# Editing an antibody Fv against an AfsR/SARP family regulator

The starting design is an antibody Fv, a pair of heavy-chain and light-chain variable domains, seated along a loop of an AfsR/SARP family transcriptional regulator from Streptomyces. The target sequence may represent just one domain of that protein. All structures and binding outcomes here are computed, and none has been checked by experiment.

Target: MRFGVLGPLAVWTADGEPVPIPGAKVRALLAHLLVEPGRAVSVGRLVDELWGAALPDDPGNTLQGKVSQLRRALERAEPGGRELVVSGAGASGYLLRTGPGAVDAGRF

Starting design: VH: EVQLQQSGAELVKAGASVKLSCPASGLFSTVLAIHWVKQRPEQGLEWIGRIRAYYGSIKFDPKFQGKATITADTSSNTAYLQLSSLTSEDTAVYYCARQKEFDLAYWGQGTTLTVSS VL: DIQMTQSSSSFSVSLGDRVTITCKATEDIGDYLAWYQQKPGSAPRLLISGASTLQTGVPSRFSGSGSGKDYTLSITSLQTEDVATYYCQQYYDYPRTFGGGTKLEIK

Modelled complex:
Amino acid sequence: MRFGVLGPLAVWTADGEPVPIPGAKVRALLAHLLVEPGRAVSVGRLVDELWGAALPDDPGNTLQGKVSQLRRALERAEPGGRELVVSGAGASGYLLRTGPGAVDAGRF
Amino acid sequence: EVQLQQSGAELVKAGASVKLSCPASGLFSTVLAIHWVKQRPEQGLEWIGRIRAYYGSIKFDPKFQGKATITADTSSNTAYLQLSSLTSEDTAVYYCARQKEFDLAYWGQGTTLTVSS
Amino acid sequence: DIQMTQSSSSFSVSLGDRVTITCKATEDIGDYLAWYQQKPGSAPRLLISGASTLQTGVPSRFSGSGSGKDYTLSITSLQTEDVATYYCQQYYDYPRTFGGGTKLEIK
């Protein structure tokens, strides 16, 4: 699976099919995980980046819902796609597991 | 505005096969997909399938499985739709369309197929 | 398979009218919806992608809205060249499916 962040957020399967990522918050979540691929982004940082001052009633649970939606979108596109979004222990957050050259920003 | 130049009208007997052409520049690029769409007289649009020729990747609506075959040829940069065991239900206009990102931005003029008994 | 339903097969309309065409999906398609215009004897023309993004060269009297399963195409101040059949198509999942179409006819 390949990711583009140098323009509008884009996701492609290995056979070049563009992947639907429904929901603005889910796309924003993916974009934040793509800033430093393979590095965990904490729950607190993700909540701050996605909602800022306009927090939902239960930010951690709402974030889990967005992560679940992201995992489903990636799995629908390719078998094993959900496993690209890895949970850390405790509050260590989430990371996106990518292969070499899978992110266009990493090519510069 | 770019339009795909599809092959001309076809008149074919029931039970035969036909192969419709859609020349497309850059057909074997990593980003191009060609879609096929059927429209019977005075009816709606039906999505048949699509090919990503570089990857050899094909998707079909299951109701066209066994009826339709989608191929591409490297030497002519042409996508093809082959229809087998023709019946009167195959009498239709067949469009090819070029995908831009997700949606079908560029359409051919259509090829009219008439199946005679 | 995701089915798309356009509840009206045709509308009788007058020039200058506001027209609203609806499209309903059998499941949430996440705004992965396009609208096409087709005039007799011509190929379909893409009007709107992503439920609401107007394509280059499409008049601003066209707009798209909706979310989830329910989507609309609106035409304000209907013109004679807007007399056509309009189709929605979901591209969230394969097979890609069209609605049955809605034909506009002048009264």
């Amino acid at each position: 699976m390949r990711f583009g962040v140098l323009g509008p957020l884009a996701v492609w399967t290995a056979d070049g099919e563009p992947v639907p990522i429904p929901g603005a918050k889910v796309r924003a979540l993916l974009a934040h995980l793509l800033v430093e691929p393979g590095r965990a982004v904490s729950v607190g940082r993700l909540v701050d980046e996605l909602w800022g001052a306009a927090l939902p009633d239960d930010p951690g649970n709402t974030l889990q819902g967005k992560v679940s939606q992201l995992r489903r979108a990636l799995e629908r596109a390719e078998p094993g796609g959900r496993e690209l979004v890895v949970s850390g222990a405790g509050a260590s957050g989430y990371l996106l597991r990518t292969g070499p050259g899978a992110v266009d920003a990493g090519r510069f | 505005e770019v339009q795909l130049q599809q092959s001309g009208a076809e008149l074919v007997k029931a039970g035969a096969s036909v192969k419709l052409s859609c020349p497309a520049s850059g057909l074997f690029s990593t980003v191009l997909a060609i879609h096929w769409v059927k429209q019977r007289p005075e009816q709606g649009l039906e999505w048949i399938g699509r090919i990503r020729a570089y990857y050899g990747s094909i998707k079909f609506d299951p109701k066209f499985q066994g009826k339709a075959t989608i191929t591409a040829d490297t030497s002519s940069n042409t996508a093809y739709l082959q229809l087998s065991s023709l019946t009167s239900e195959d009498t239709a206009v067949y469009y090819c369309a070029r995908q831009k990102e997700f949606d079908l931005a560029y359409w051919g003029q259509g090829t009219t197929l008439t199946v005679s008994s | 398979d995701i089915q798309m339903t356009q509840s009206s097969s045709s509308f009788s309309v007058s020039l200058g009218d506001r027209v609203t065409i609806t499209c309903k999906a059998t499941e949430d398609i996440g705004d992965y919806l396009a609208w096409y215009q087709q005039k007799p004897g011509s190929a379909p023309r893409l009007l709107i992608s992503g439920a609401s993004t107007l394509q280059t060269g499409v008049p601003s009297r066209f707009s798209g809205s909706g979310s989830g399963k329910d989507y609309t195409l609106s035409i304000t101040s209907l013109q004679t060249e807007d007399v056509a059949t309009y189709y929605c198509q979901q591209y969230y999942d394969y097979p890609r499916t069209f609605g049955g179409g809605t034909k506009l006819e002048i009264k």

Numbering runs sequentially along each chain and follows no antibody convention.

One end of the target loop is acidic. Target Glu17 forms salt bridges with heavy-chain Arg50 and Arg52 and a hydrogen bond with light-chain Tyr94. Heavy-chain Tyr55 lies against target Asp15 and Gly16, while heavy-chain Ser57 hydrogen-bonds to that aspartate.

The loop then turns nonpolar. Heavy-chain Phe102 covers target Pro18, Val19 and Pro20, and light-chain Tyr32 continues over target Pro20, Ile21 and Pro22. Light-chain Tyr92 and Asp93 reach target Arg76 in a nearby helix.

Each candidate is built on the best design so far, called the reference, and compared with it.

## Heavy-chain Y55T

The model suggests that heavy-chain Y55T leaves affinity for the target far lower than before. Tyrosine at this CDR-H2 position rests against target Asp15 and Gly16, whereas the threonine candidate cannot be placed reliably on the target. A short, branched side chain plausibly cannot cover the backbone that glycine leaves exposed. The starting design remains the reference.

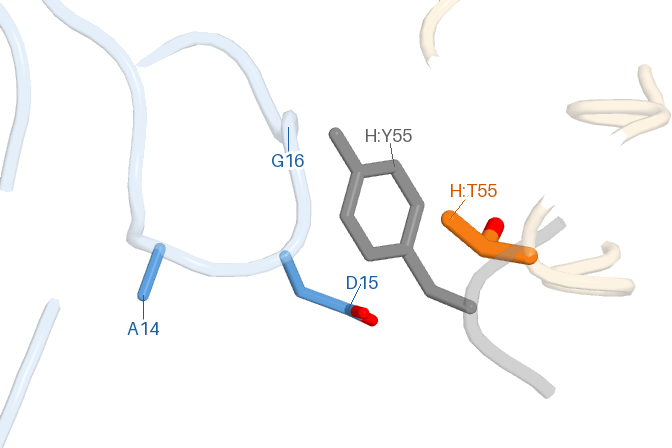
Heavy-chain Y55T beside target Ala14, Asp15 and Gly16, with the old side chain gray, the new one orange and target residues blue. Here and below, any dashes link polar atoms that lie close in one sampled model; the discussion ignores those that don't recur across predictions.

## Light-chain Y32F + Y91T

The light-chain Y32F + Y91T variant is predicted to bind the target better. In CDR-L1, Phe32 keeps the ring contacts with target Pro20, Ile21 and Pro22 but gives up tyrosine's hydrogen bond to the Ile21 backbone. Position 91, in CDR-L3, only grazes target Pro20 before and after. Light-chain Asp93 also loses its close packing against target Arg76.

A plain aromatic ring seems sufficient for this nonpolar stretch, although the gain cannot be assigned to either edit alone. Both are carried into the new reference.

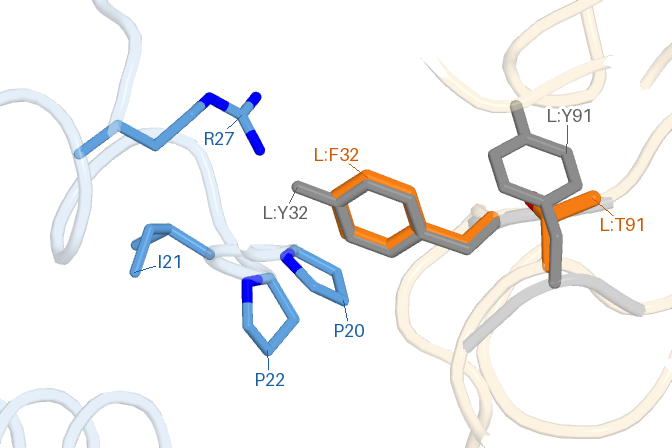
Light-chain Y32F + Y91T with target Pro20, Ile21, Pro22 and Arg27.

## Heavy-chain A33L

Carrying heavy-chain A33L, the binder is severely impaired in predicted binding relative to the reference. Ala33, in CDR-H1, has no lasting contact with the target, yet leucine here leaves no dependable bound arrangement. The larger side chain may crowd neighbours that hold the target loop. The edit is dropped.

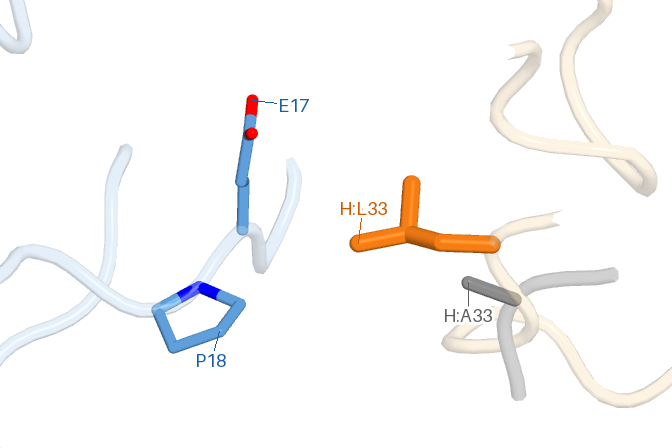
Heavy-chain A33L with target Glu17 and Pro18.

## Heavy-chain T30E + A33L

Carrying heavy-chain T30E + A33L, the binder is expected to bind far worse than the reference. Neither original CDR-H1 residue touches the target consistently, and the candidate's placement is uncertain. Since A33L alone has a similar effect, the result says little about Glu30. The pair is set aside.

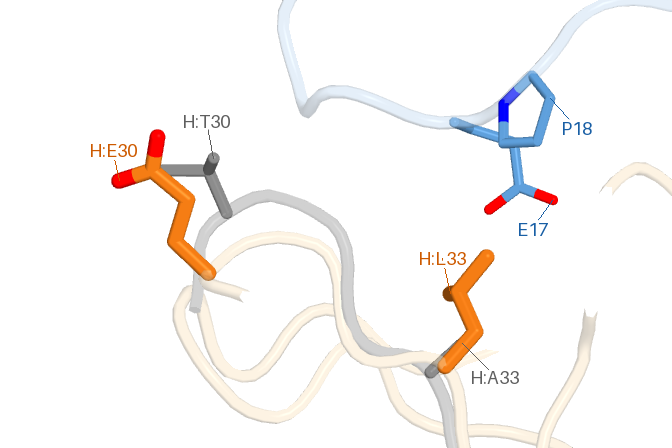
Heavy-chain T30E + A33L with target Glu17 and Pro18.

## Heavy-chain V31F

With heavy-chain V31F in place, the target is predicted to be engaged about as well as by the reference. Valine at this CDR-H1 position makes no persistent contact, while phenylalanine reaches target Trp12. Light-chain Asp93 also settles back against target Arg76. Added contact does not necessarily improve an interface, and the reference keeps valine.

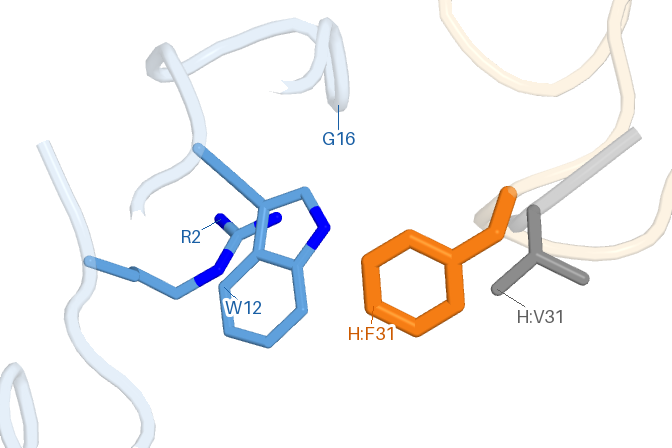
Heavy-chain V31F with target Arg2, Trp12 and Gly16.

## Light-chain Y92K + Y94H

The model suggests that light-chain Y92K + Y94H leaves affinity far lower than before. In the reference's CDR-L3, Tyr92 lies against target Pro20, Pro22 and Arg76 and hydrogen-bonds to the arginine, while Tyr94 touches and hydrogen-bonds to target Glu17. The candidate yields no trustworthy complex.

Lysine may be repelled by target Arg76, and histidine may be too short to reach target Glu17, but these effects cannot be separated. Neither edit is kept.

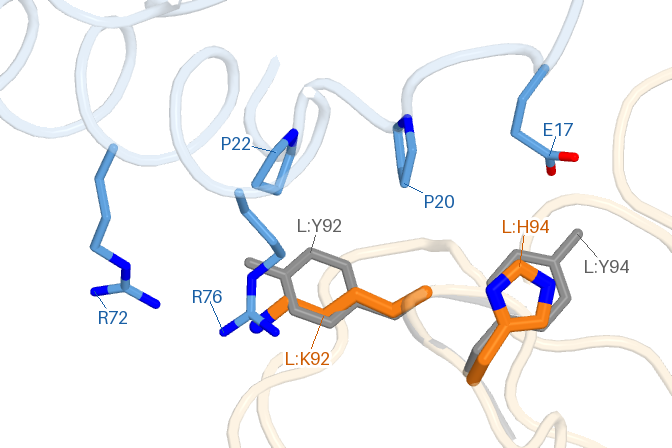
Light-chain Y92K + Y94H laid onto the earlier design's pose, with target Glu17, Pro20, Pro22, Arg72 and Arg76.

## Heavy-chain Y55K + light-chain Y92W

The heavy-chain Y55K + light-chain Y92W variant binds the target worse, according to the prediction. Heavy-chain Lys55 still meets target Asp15 but loses the tyrosine's contact with Gly16. Light-chain Trp92 stays against target Pro20, Pro22 and Arg76, without the hydrogen bond to the arginine. The cost could come from removing a flat ring at the first site or adding bulk at the second. The reference stands.

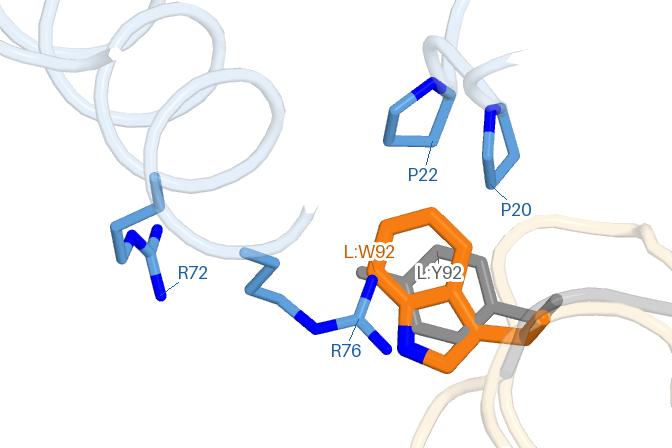
Light-chain Y92W with target Pro20, Pro22, Arg72 and Arg76.

## Heavy-chain E101G

Carrying heavy-chain E101G, the binder is impaired in modelled binding relative to the reference. Glutamate and glycine alike only brush target Pro18, so the contacts do not explain the loss. One possibility is that glycine loosens CDR-H3 right beside heavy-chain Phe102. Glutamate stays.

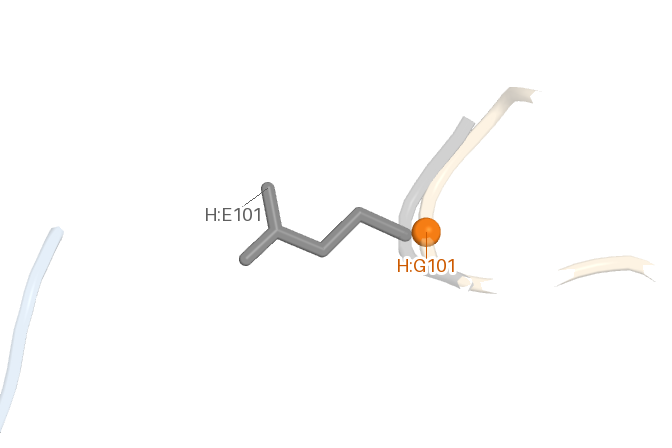
Heavy-chain E101G, with no target residue close enough to be drawn.

## Heavy-chain R52N

Carrying heavy-chain R52N, the binder is predicted to bind worse than the reference. Arg52, in CDR-H2, lies along target Gly16 and Glu17, hydrogen-bonding to the glycine backbone and forming a salt bridge with the glutamate. Asparagine merely skims target Asp15 and Gly16, and seems to lack the reach and charge this site favors. A new contact between heavy-chain Val31 and target Trp12 does not make up the difference, and arginine is retained.

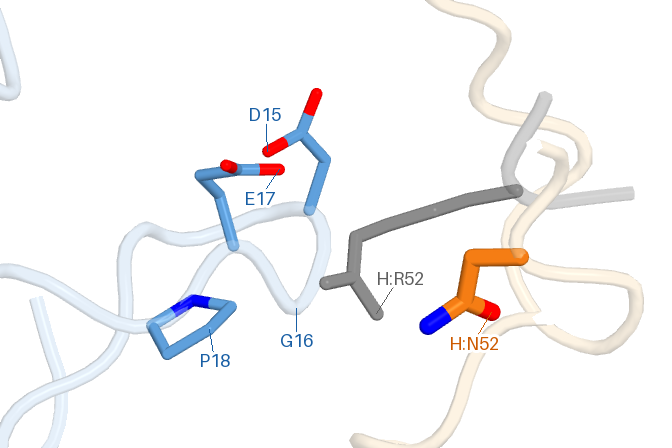
Heavy-chain R52N with target Asp15, Gly16, Glu17 and Pro18.

## Heavy-chain R52K + light-chain G30Y

With heavy-chain R52K + light-chain G30Y in place, the target is engaged worse in the model than by the reference. Lysine keeps the positive charge and touches target Gly16, but loses the backbone hydrogen bond and the salt bridge to target Glu17. In CDR-L1, Tyr30 rests on target Pro22, which glycine hardly reached, while light-chain Phe32 loses its contact with that proline.

Charge alone apparently does not reproduce arginine's interactions, though either edit could account for the decline. Both are discarded.

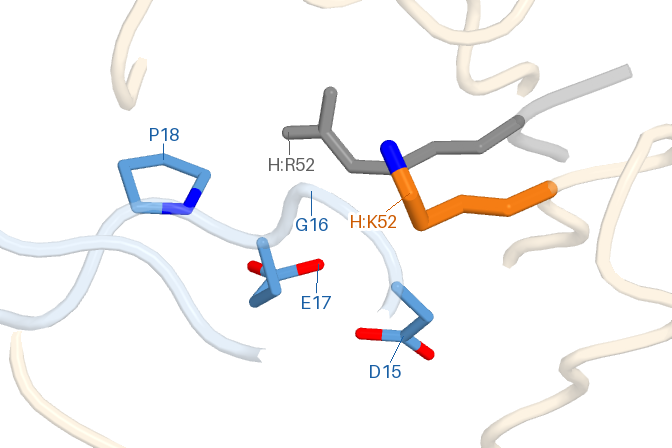
Heavy-chain R52K with target Asp15, Gly16, Glu17 and Pro18.

## Heavy-chain R52M + light-chain G30M

The model suggests that heavy-chain R52M + light-chain G30M leaves affinity far lower than before. No reliable binding arrangement emerges. Methionine is long but cannot replace arginine's polar bonds to target Gly16 and Glu17. The light-chain edit adds bulk where glycine only just meets target Pro22, and may contribute too. The reference is unchanged.

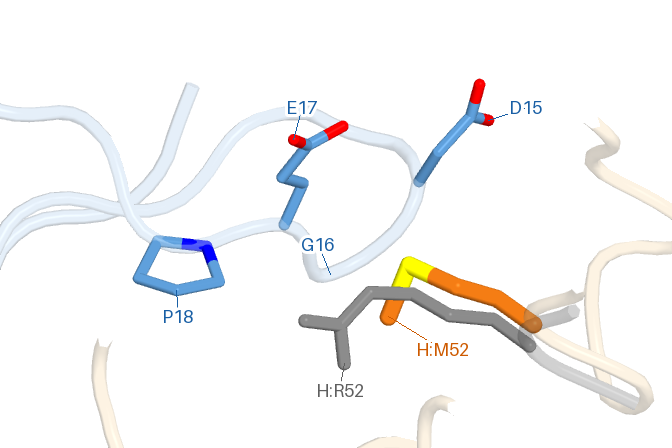
Heavy-chain R52M with target Asp15, Gly16, Glu17 and Pro18.

## Heavy-chain F102P + light-chain G30L

The heavy-chain F102P + light-chain G30L variant is expected to bind the target far worse. In the reference, the phenylalanine spans target Pro18, Val19 and Pro20, and the glycine grazes target Pro22. The candidate has no well-defined position on the target. Proline removes the aromatic surface and may reshape CDR-H3, while leucine may crowd CDR-L1. Neither edit goes forward.

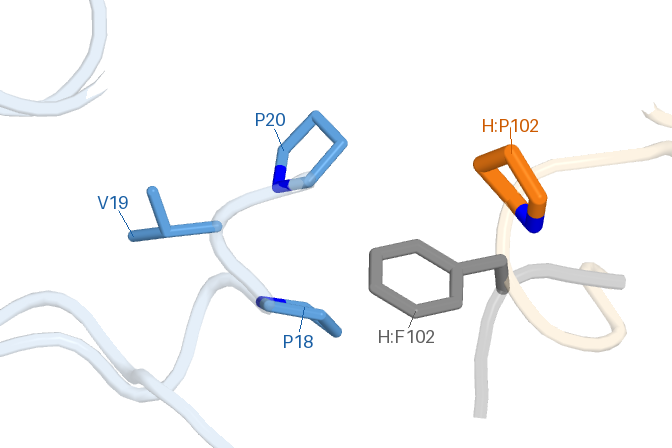
Heavy-chain F102P with target Pro18, Val19 and Pro20.

## Heavy-chain R52N + F102L

Carrying heavy-chain R52N + F102L, the binder is greatly impaired in computed binding relative to the reference. The edits remove the arginine that holds target Gly16 and Glu17 and the ring over target Pro18 to Pro20, and the resulting complex is too uncertain to interpret. The loss exceeds that of R52N alone, suggesting that leucine replaces phenylalanine poorly, at least in this background. Both edits are dropped.

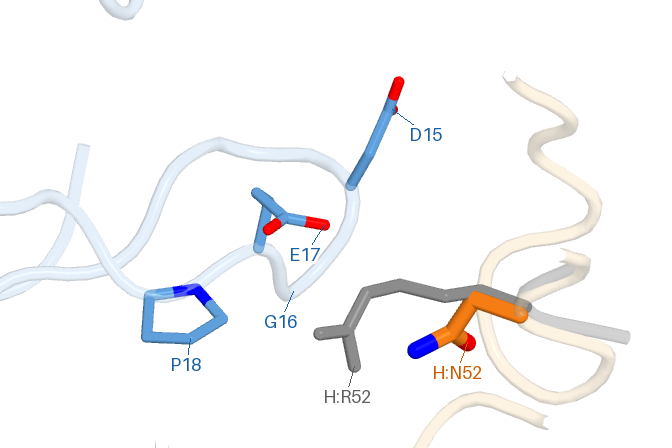
Heavy-chain R52N, with the variant laid onto the earlier design's pose beside target Asp15, Gly16, Glu17 and Pro18.

## Light-chain Y92L

Carrying light-chain Y92L, the binder is predicted to bind better than the reference. Leucine keeps contact with target Pro20 and Arg76, but gives up target Pro22 and the hydrogen bond to the arginine. Neighbouring light-chain Asp93 now rests against target Arg76 while losing its salt bridge to it.

These contacts do not readily explain the gain. A compact nonpolar side chain may simply fit better between the proline and the arginine than an aromatic ring does. Y92L joins the reference.

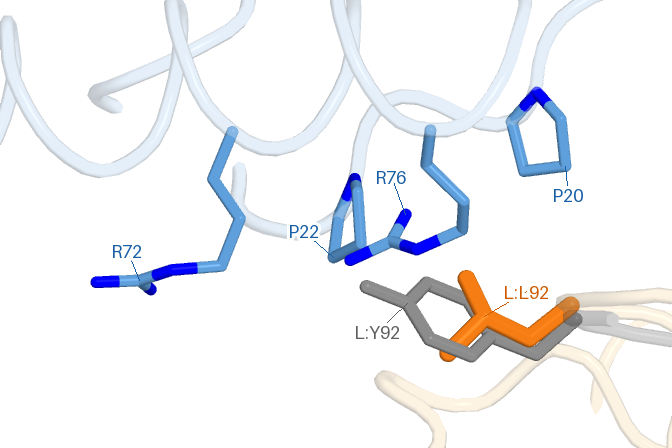
Light-chain Y92L with target Pro20, Pro22, Arg72 and Arg76.

## Heavy-chain T30E

With heavy-chain T30E in place, the target is expected to be engaged about as well as by the reference. Threonine has no regular target contact, and glutamate only brushes target Gly16. This fits a peripheral position and supports A33L as the source of the loss when the two were combined. The edit is not adopted.

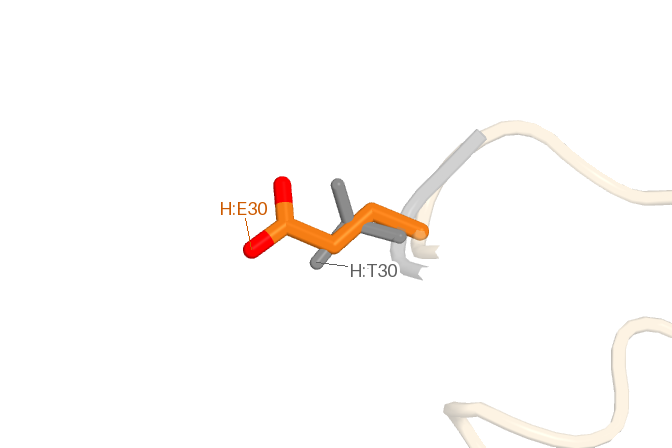
Heavy-chain T30E, with no target residue near enough to be drawn.

## The final design

The best design overall carries light-chain Y32F + Y91T + Y92L and the original heavy chain. Its predicted binding is far better than that of the starting design, and its interface is modelled with confidence.

Final design: VH: EVQLQQSGAELVKAGASVKLSCPASGLFSTVLAIHWVKQRPEQGLEWIGRIRAYYGSIKFDPKFQGKATITADTSSNTAYLQLSSLTSEDTAVYYCARQKEFDLAYWGQGTTLTVSS VL: DIQMTQSSSSFSVSLGDRVTITCKATEDIGDFLAWYQQKPGSAPRLLISGASTLQTGVPSRFSGSGSGKDYTLSITSLQTEDVATYYCQQTLDYPRTFGGGTKLEIK

In this complex, light-chain Arg96 also forms a salt bridge with target Glu17, and heavy-chain Tyr55 extends its contact to target Ala14.

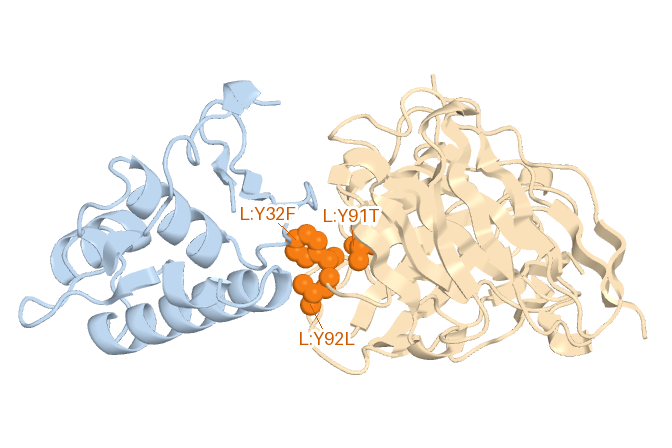
The whole final complex, with the target pale blue, the binder pale orange and side chains that differ from the start as orange spheres.

## What this target wants from a binder

At the acidic end of the loop, the predictions favor positive charge and hydrogen-bond donors. Heavy-chain Arg50 and Arg52 and light-chain Tyr94 and Arg96 surround target Glu17, with the direct evidence strongest for arginine at heavy-chain position 52. Beside them, heavy-chain Tyr55 supplies a broad ring over target Asp15 and Gly16, and heavy-chain Ser57 bonds to the aspartate.

Along target Pro18 to Pro22, the predictions favor nonpolar cover: aromatic rings at heavy-chain position 102 and light-chain position 32, and leucine at light-chain position 92. Light-chain Phe32 and Thr91 are supported only as a pair.

The predictions argue against bulk at heavy-chain position 33, glycine at heavy-chain position 101, and giving up heavy-chain Arg52, Tyr55 or, on the evidence of combined edits, Phe102. The larger side chains tried at heavy-chain positions 30 and 31 bring no clear benefit.